# An antibody Fv against a flavin reductase domain

The starting design was an antibody Fv that sat across several strands and loops of its target, an FMN-binding flavin reductase domain protein from Hydrogenothermaceae (the sequence may cover just one domain). Every structure and outcome here came from a predictive model, and none was tested in the laboratory.

Target sequence: MEIKTENLEPKNIYKLMTSVIVPRPIAWISTVSPEGINNLAPFSYYAGISSDPPLVVVSIGSKEPGVKKDTWRNIEETGEFVINLVTRDLLEEMNISSIPFESEIDEFEKTGLTPAPSTYVKAPRVKESPVNIECRKYEIIQIGKMGIILGQVLNFHIRDDILNEKGYVDTTELEIIGRLGGANYCLITKENTFELKRPDKR

Starting design: VH: EVQLQESGPGLAKPSQTLSLTCSVTGSSIRKISLNWIRKFPGNKLEYMGYILGGGNKNYNPSLKSQISITRDTSKNHYYLQLNSVTTEDTATYYCARFGFADYYFDVWGTGTTVTVSS VL: DIVLTQSPASLPVSLGQRATISCRASKSDMGLKESYLHWYQQKPGQPPKPLIYLASKLASGVPARFSGSGSGTDFTLNIHPVEEEDAATYYCQHSLETPETFGGGTKLEIK

Structure prediction before any mutation:
Amino acid sequence: MEIKTENLEPKNIYKLMTSVIVPRPIAWISTVSPEGINNLAPFSYYAGISSDPPLVVVSIGSKEPGVKKDTWRNIEETGEFVINLVTRDLLEEMNISSIPFESEIDEFEKTGLTPAPSTYVKAPRVKESPVNIECRKYEIIQIGKMGIILGQVLNFHIRDDILNEKGYVDTTELEIIGRLGGANYCLITKENTFELKRPDKR
Amino acid sequence: EVQLQESGPGLAKPSQTLSLTCSVTGSSIRKISLNWIRKFPGNKLEYMGYILGGGNKNYNPSLKSQISITRDTSKNHYYLQLNSVTTEDTATYYCARFGFADYYFDVWGTGTTVTVSS
Amino acid sequence: DIVLTQSPASLPVSLGQRATISCRASKSDMGLKESYLHWYQQKPGQPPKPLIYLASKLASGVPARFSGSGSGTDFTLNIHPVEEEDAATYYCQHSLETPETFGGGTKLEIK
């Protein structure tokens, strides 16, 4: 069957987009306001763009027309953010961090997570996460209610036991969480992963 | 207009703990990212560490075993504590505000000189 | 740590001439759009005063005879024309990473 977006209301376009663009990686983003208030929230409109220069993209929506989410505002005003990896053992804390708390609320306190200092940025890391990525704002492109944030990747914090000798993080040991449609998630395990080598010609 | 003013003992003996205060006027310290920087007699500057308005802090690794930076929001003060000082800690100590918009120290205190000698 | 090497350490200059101060970083600032290198002026008995931020931008209240340039590892502060009140020590400072670091200073002296 064929479904044209011109015949759908935005709600139904959202349902189709979020159920076919799967599995989505989760950017679990920590920031700090210029006043020094920590913020932590998850976003699944997230992708790598380039390794040279090292860039990621995250799309962050507004709370209401003209009212940016705290993550977007903090990145705009400080130029800094940290992306924290979401694993199964952190899933409940991540879910709590998705609650739209008031701006004065520090989500690290609400989740019981430990803010750790970063090297390049003043935004905190989630200490309990096995991977933290320090980012600096490269550009923000506003389209409607959405802020498309391009981030320069500055630094990786990687737990010692998950980086192999070939320079890869062993993602099958971490039970990394991906987002699906609705309130559904998936888990990366050894049992559901496999190797497929690229052809060596062309 | 934000103003910063350091104060301290002027003189300290080796092995003592050095305690300095940064008094802030013109803004609540909950709104300031404050840094400590010192200048040695040879005119070299050394960054010491920061505390954010929300309480997050980070120290120069070379000092982390000696240094503590704290604040008292009711007094609108920041504090620097440096344990087990030596004559090498003789310096003029500055507090300075970090600006997130432009990434430099845009407001400095007048400085307080501390001499560490027996 | 990023080591900043300033040259010269002492710079005698005549009034009205150009003073040129160099700062070299041990590592590139890695900024894609901005260089996180700044310049300060310090006179005896006074705190450092911001002059130039992000390599080339004038801090508030700084005269246009001060200018900054450079990127990557090599940066320059220029003063033209030099005036009597410019006698001071000048420092470059890098804010890319913790710990922030300063150059060793350049003392500008009026002949």

Binder residues carry H: for the heavy chain or L: for the light chain, and target residues have no prefix. Numbering runs sequentially along each chain rather than following an antibody scheme.

The heavy chain covered the target's V32 to N38 stretch and reached T78 and E80 with CDR-H3. The light chain lay over the strand carrying R136, Y138 and E139. Both chains met the loop from P115 to P124, where Y120 faced the light chain and K122 lay among H:Y50, H:L52, H:F98 and H:F100, forming a salt bridge with L:E100. Each round mutated the current lead, the best design up to that point, and was compared with it.

## The light-chain loops, Y120 and Y138

Round 1 tested L:K33L in CDR-L1. The lysine had rested on Y138, hydrogen-bonded to its backbone and formed a salt bridge with E139. The variant ranked far lower. Leucine found no stable contact, L:M30 lost its backbone hydrogen bond to Q152, and L:L32 left P53 and Y138. Lysine offers a long hydrocarbon stem with a charged tip, and a shorter, nonpolar side chain probably could not anchor the loop in the same way.

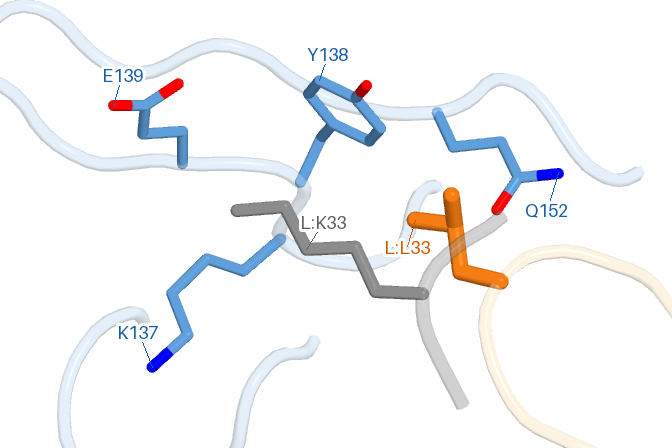
L:K33L beside K137, Y138, E139 and Q152, with the old side chain in gray, the new one in orange and target residues in blue. Throughout, dashed lines are the polar contacts of just the one model drawn; the discussion ignores those that don't recur across predictions.

Round 2 introduced L:L96K in CDR-L3, where leucine had lain against Y120. The rank was essentially unchanged, and the starting design remained the lead. Lysine also lay against Y120, although the bond from L:M30 to Q152 disappeared. Its stem apparently supplied enough nonpolar surface to stand in for leucine.

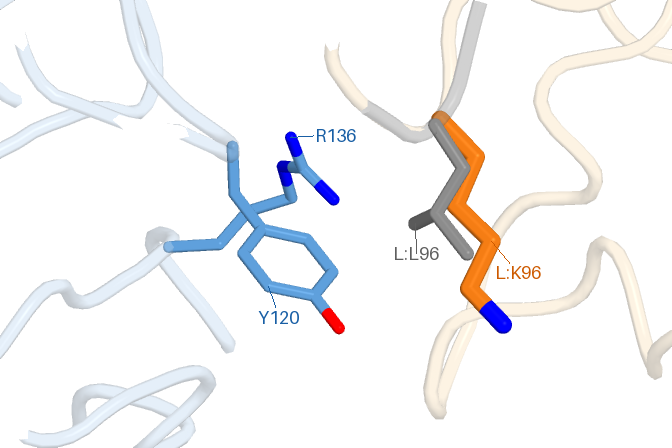
L:L96K with target residues Y120 and R136.

Round 3 combined H:K31S in CDR-H1 with L:E97L in CDR-L3. The lysine had touched E35, while the glutamate had both packed against Y120 and hydrogen-bonded to it. Together the mutations were predicted to impair binding severely. Serine only grazed P34 and E35, and leucine kept the packing on Y120 without the hydrogen bond. L:L96 left Y120 and L:T98 lost its backbone pairing with T119, while new contacts formed from H:Y103 to R136 and from L:M30 to L154. A loosened CDR-L3 was a plausible cause, but the two mutations could not be judged separately.

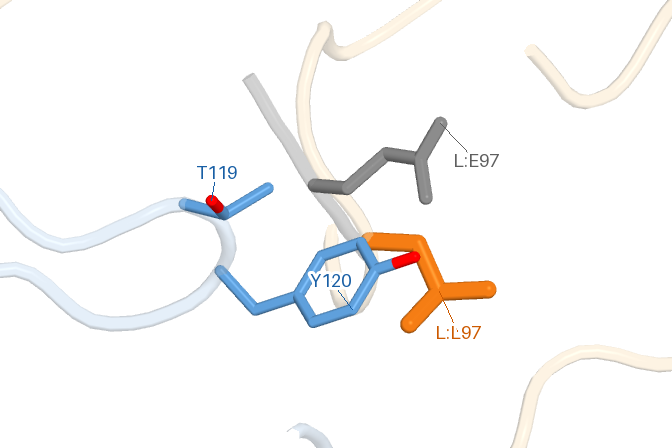
L:E97L with target residues T119 and Y120.

## The heavy chain around K122 and N38

In round 4, H:Y50R replaced a CDR-H2 tyrosine that had packed against K122. This design was far inferior by the score. The model could no longer place the antibody on the target with confidence. An aromatic ring is a good partner for a lysine side chain, whereas arginine would bring a second positive charge close to it, so lost packing and repulsion may both have contributed.

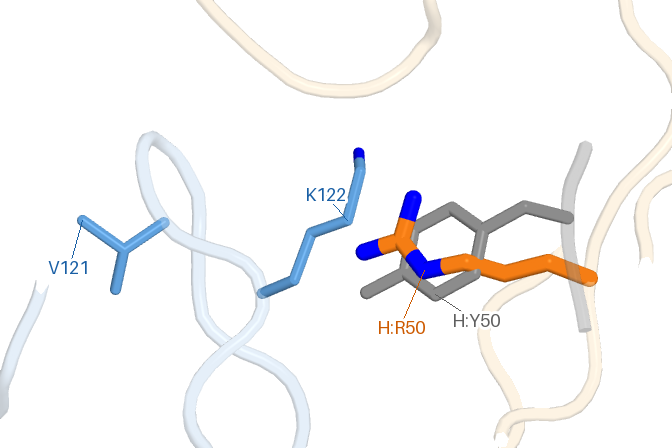
H:Y50R with target residues V121 and K122.

Round 5 made H:N56I, also in CDR-H2, at an asparagine that had hydrogen-bonded to N38. The variant was predicted to bind much more weakly. Isoleucine settled against P115 and P124 instead, and H:L52 lost touch with V32. The new nonpolar contacts apparently did not repay the loss of a polar partner for N38.

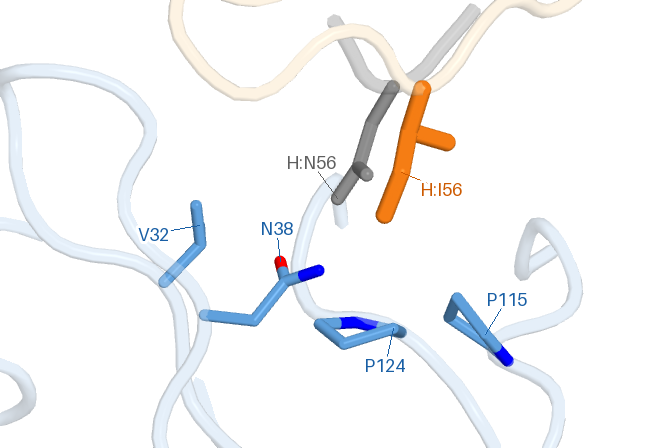
H:N56I among V32, N38, P115 and P124.

Round 6 paired H:Y50S with H:F98Y in CDR-H3, changing aromatic residues that had both leaned on K122. The pair ranked far below the current lead, which was still the starting design. No reliable binding pose emerged. Serine, like arginine earlier, removed the ring at H:50, which suggested that the ring mattered, although the added hydroxyl at H:98 could also have been responsible.

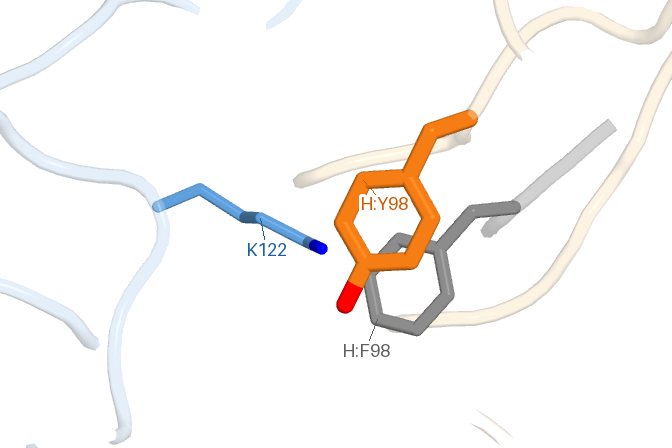
H:F98Y next to the target's K122.

Round 7 tried H:F100H in CDR-H3, where phenylalanine had contacted P34, T78, E80 and K122. The mutation was predicted to improve binding, and this variant became the current lead. Histidine kept P34, T78 and K122 but no longer reached E80. H:L52 shifted from V32 to G36, and L:L32 moved from P53 and Y138 to R136 and L154. A smaller, more polar ring may have suited this partly polar patch, though the contacts alone did not establish why.

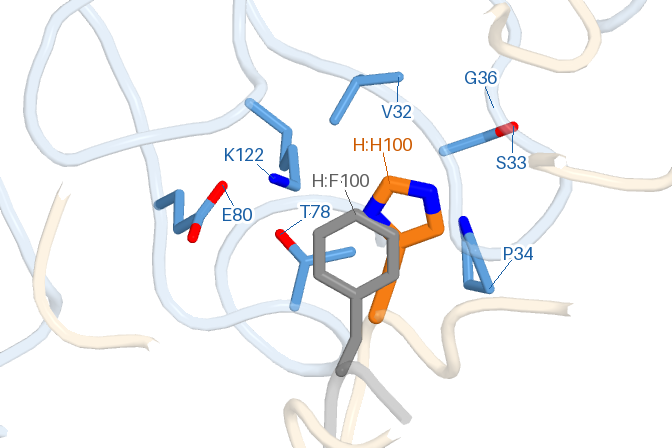
H:F100H with V32, S33, P34, G36, T78, E80 and K122.

## The CDR-H2 glycines and G36

Round 8 placed H:G54T in the new lead. The glycine had formed a backbone-to-backbone hydrogen bond with G36. The design fell far down the ranking, and its position on the target became uncertain. Glycine lets two backbones approach closely and adopts angles that other residues resist, so a branched threonine probably crowded the contact or distorted the loop.

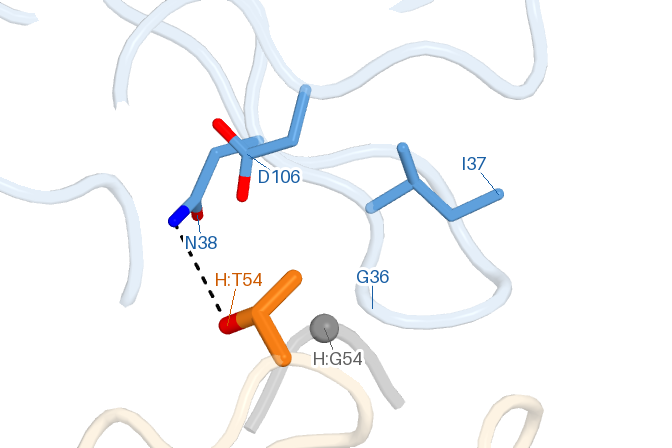
H:G54T with G36, I37, N38 and D106.

Round 9 moved one position back with H:G53E. In the current lead, this glycine also had a backbone hydrogen bond with G36. Predicted binding was much weaker. Again the model found no convincing pose. The same need for room or flexibility probably applied, and a negative charge near E35 may have added to the cost.

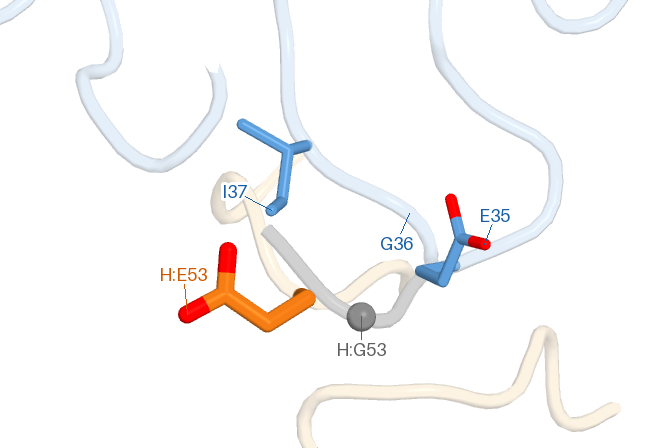
H:G53E with E35, G36 and I37.

Round 10 returned to the other glycine bonded to G36, this time with H:G54K. By the score, the result was far inferior. The antibody adopted a different pose, in which the lysine formed a salt bridge with E93, touched E128 and hydrogen-bonded to the backbone of D89. These attractive-looking contacts came with the loss of the original arrangement. Threonine and lysine differ greatly, so their shared outcome pointed to a need for glycine itself.

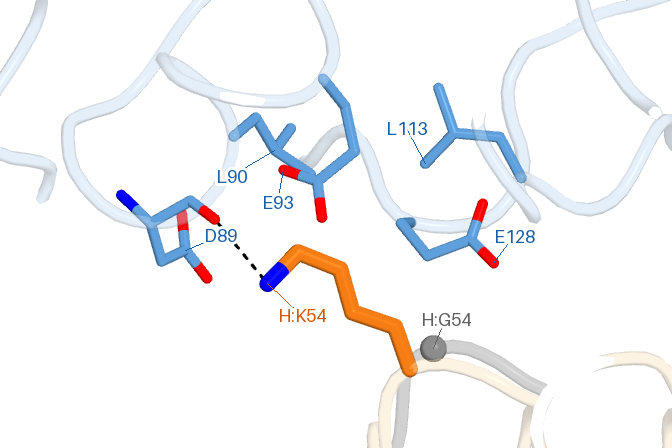
H:G54K with D89, L90, E93, L113 and E128, the old binder being overlaid on the new pose.

## The loop carrying P117 and Y120

Round 11 joined H:K57Y in CDR-H2 to L:K27N in CDR-L1. The heavy-chain lysine had only brushed P117, and the light-chain lysine had hydrogen-bonded to Y120. The double mutant ranked much lower. It could not be placed confidently, leaving no contacts to explain the drop or to show which mutation caused it.

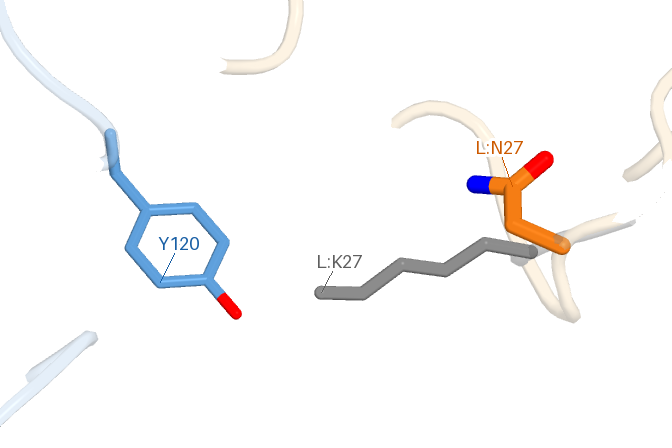
L:K27N near the target's Y120.

Round 12 brought back H:Y50R together with H:N58D. The tyrosine had rested against K122 and the asparagine against P117. A large loss of binding was predicted, and once more there was no dependable pose. H:Y50R alone had already been that damaging in the starting design, so little could be learned about the aspartate except that it provided no rescue.

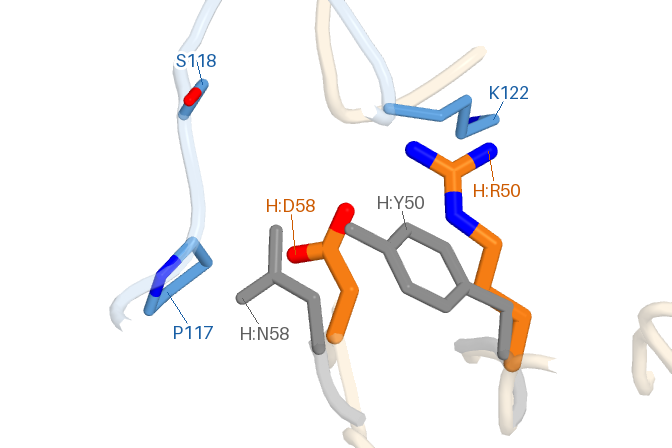
H:Y50R and H:N58D with P117, S118 and K122, the variant being overlaid on the earlier design's pose.

Round 13 tested L:K27Y alone, replacing the lysine that hydrogen-bonded to Y120. The variant ranked higher and took over as the current lead, now carrying both H:F100H and L:K27Y. Tyrosine made no lasting contact with the target, H:L52 left G36, and L:L32 left R136 and L154. The contacts did not explain the gain, although an indirect effect on the shape of CDR-L1 was possible. The lysine's hydrogen bond had evidently been dispensable.

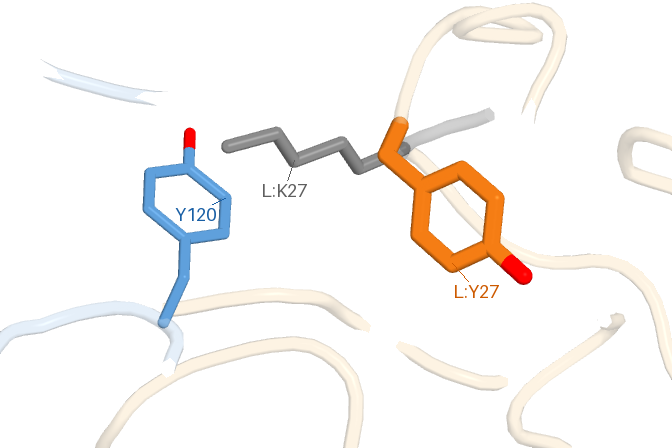
L:K27Y near the target's Y120.

Round 14 made L:E97Q at a glutamate that, in this lead, simply packed against Y120. The design was inferior by the score. Glutamine touched both T119 and Y120, and contacts appeared between L:T98 and T119 and between H:Y103 and K122. Meanwhile H:N56 left P115, and H:H100 left G36 and T78. Glutamine is close to glutamate in shape, so the negative charge may have mattered, a reading also consistent with the leucine in round 3.

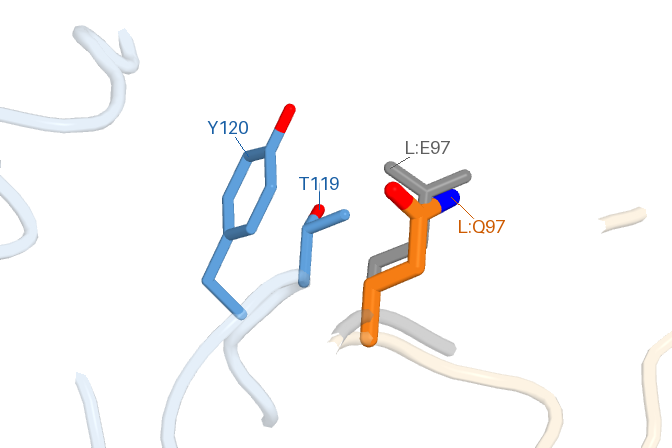
L:E97Q with target residues T119 and Y120.

## The Y138 strand and the P34 loop

Round 15 repeated L:K33L in the current lead. Here the lysine had packed on Y138 and bonded to its backbone, but showed no salt bridge to E139. The variant was predicted to bind far more weakly, and its pose could not be settled. Leucine had now been costly in two backgrounds, which suggested that the hold on Y138 mattered even without the salt bridge.

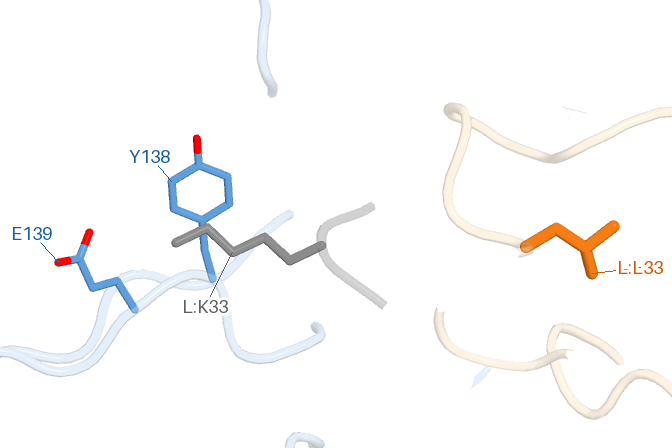
L:K33L with Y138 and E139, the variant being overlaid on the earlier design's pose.

Round 16 combined H:S33N in CDR-H1 with H:H100F, which restored the original phenylalanine. The serine had scarcely reached E35 and G36, while the histidine had contacted P34, G36, T78 and K122. This design was predicted to bind more tightly and became the lead. Asparagine hydrogen-bonded to the backbone of P34, and phenylalanine packed against V32, P34, T78, E80 and K122. H:G53 gained a backbone bond with E35 and H:L52 regained G36, while H:N56 lost its packing on P115 and H:Y103 its packing on E80. A firmer hold on the P34 loop may have explained the gain, but neither mutation could be credited alone, particularly as histidine had outranked phenylalanine in round 7.

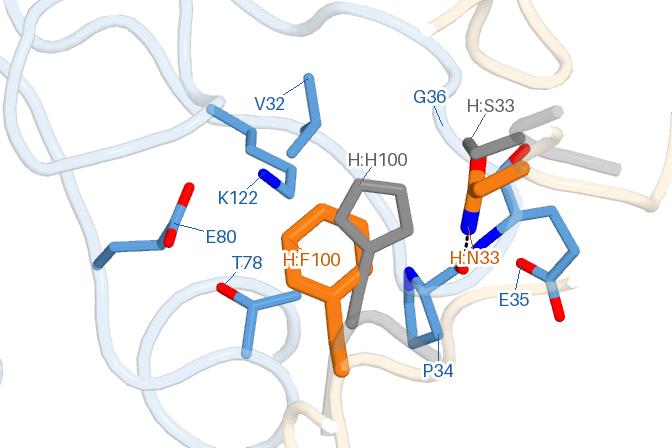
H:H100F and H:S33N with V32, P34, E35, G36, T78, E80 and K122.

## What the target asked of a binder

The design from round 16 was the best overall. It differed from the start only by H:S33N and L:K27Y, yet it ranked far higher and had a confidently predicted interface.

Final design: VH: EVQLQESGPGLAKPSQTLSLTCSVTGSSIRKINLNWIRKFPGNKLEYMGYILGGGNKNYNPSLKSQISITRDTSKNHYYLQLNSVTTEDTATYYCARFGFADYYFDVWGTGTTVTVSS VL: DIVLTQSPASLPVSLGQRATISCRASYSDMGLKESYLHWYQQKPGQPPKPLIYLASKLASGVPARFSGSGSGTDFTLNIHPVEEEDAATYYCQHSLETPETFGGGTKLEIK

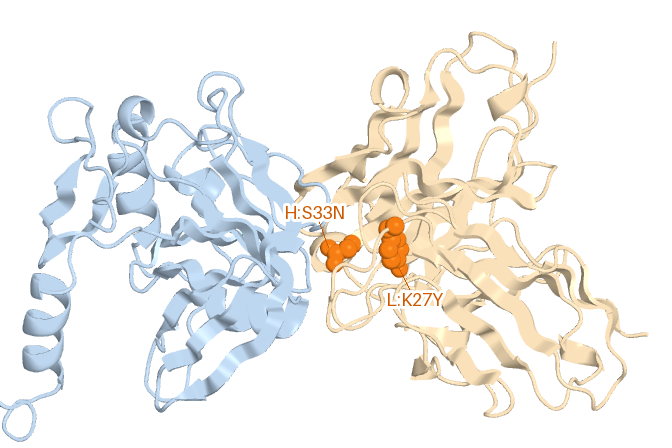
The whole final complex, with the target in pale blue, the binder in pale orange and the side chains that differ from the start as orange spheres.

The predictions favored an aromatic surround for K122, with tyrosine at H:50 and rings at H:98 and H:100, together with the salt bridge from L:E100. Either phenylalanine or histidine served at H:100. Along P34 to N38, they favored close backbone pairing through glycines at H:53 and H:54 and an asparagine at H:56. The best design also had an asparagine at H:33 reaching the P34 backbone, and it kept H:Y103 bonded to T78 and E80, a position that was never varied.

On the light chain, the predictions favored lysine at L:33 for Y138 and glutamate at L:97 beside Y120. Leucine and lysine did about equally well at L:96, and tyrosine was preferred to lysine at L:27 for reasons the contacts left open. The changes to avoid, by these predictions, were adding side chains to the CDR-H2 glycines, placing arginine against K122 at H:50, and trading the polar anchors at H:56 and L:33 for purely hydrophobic residues.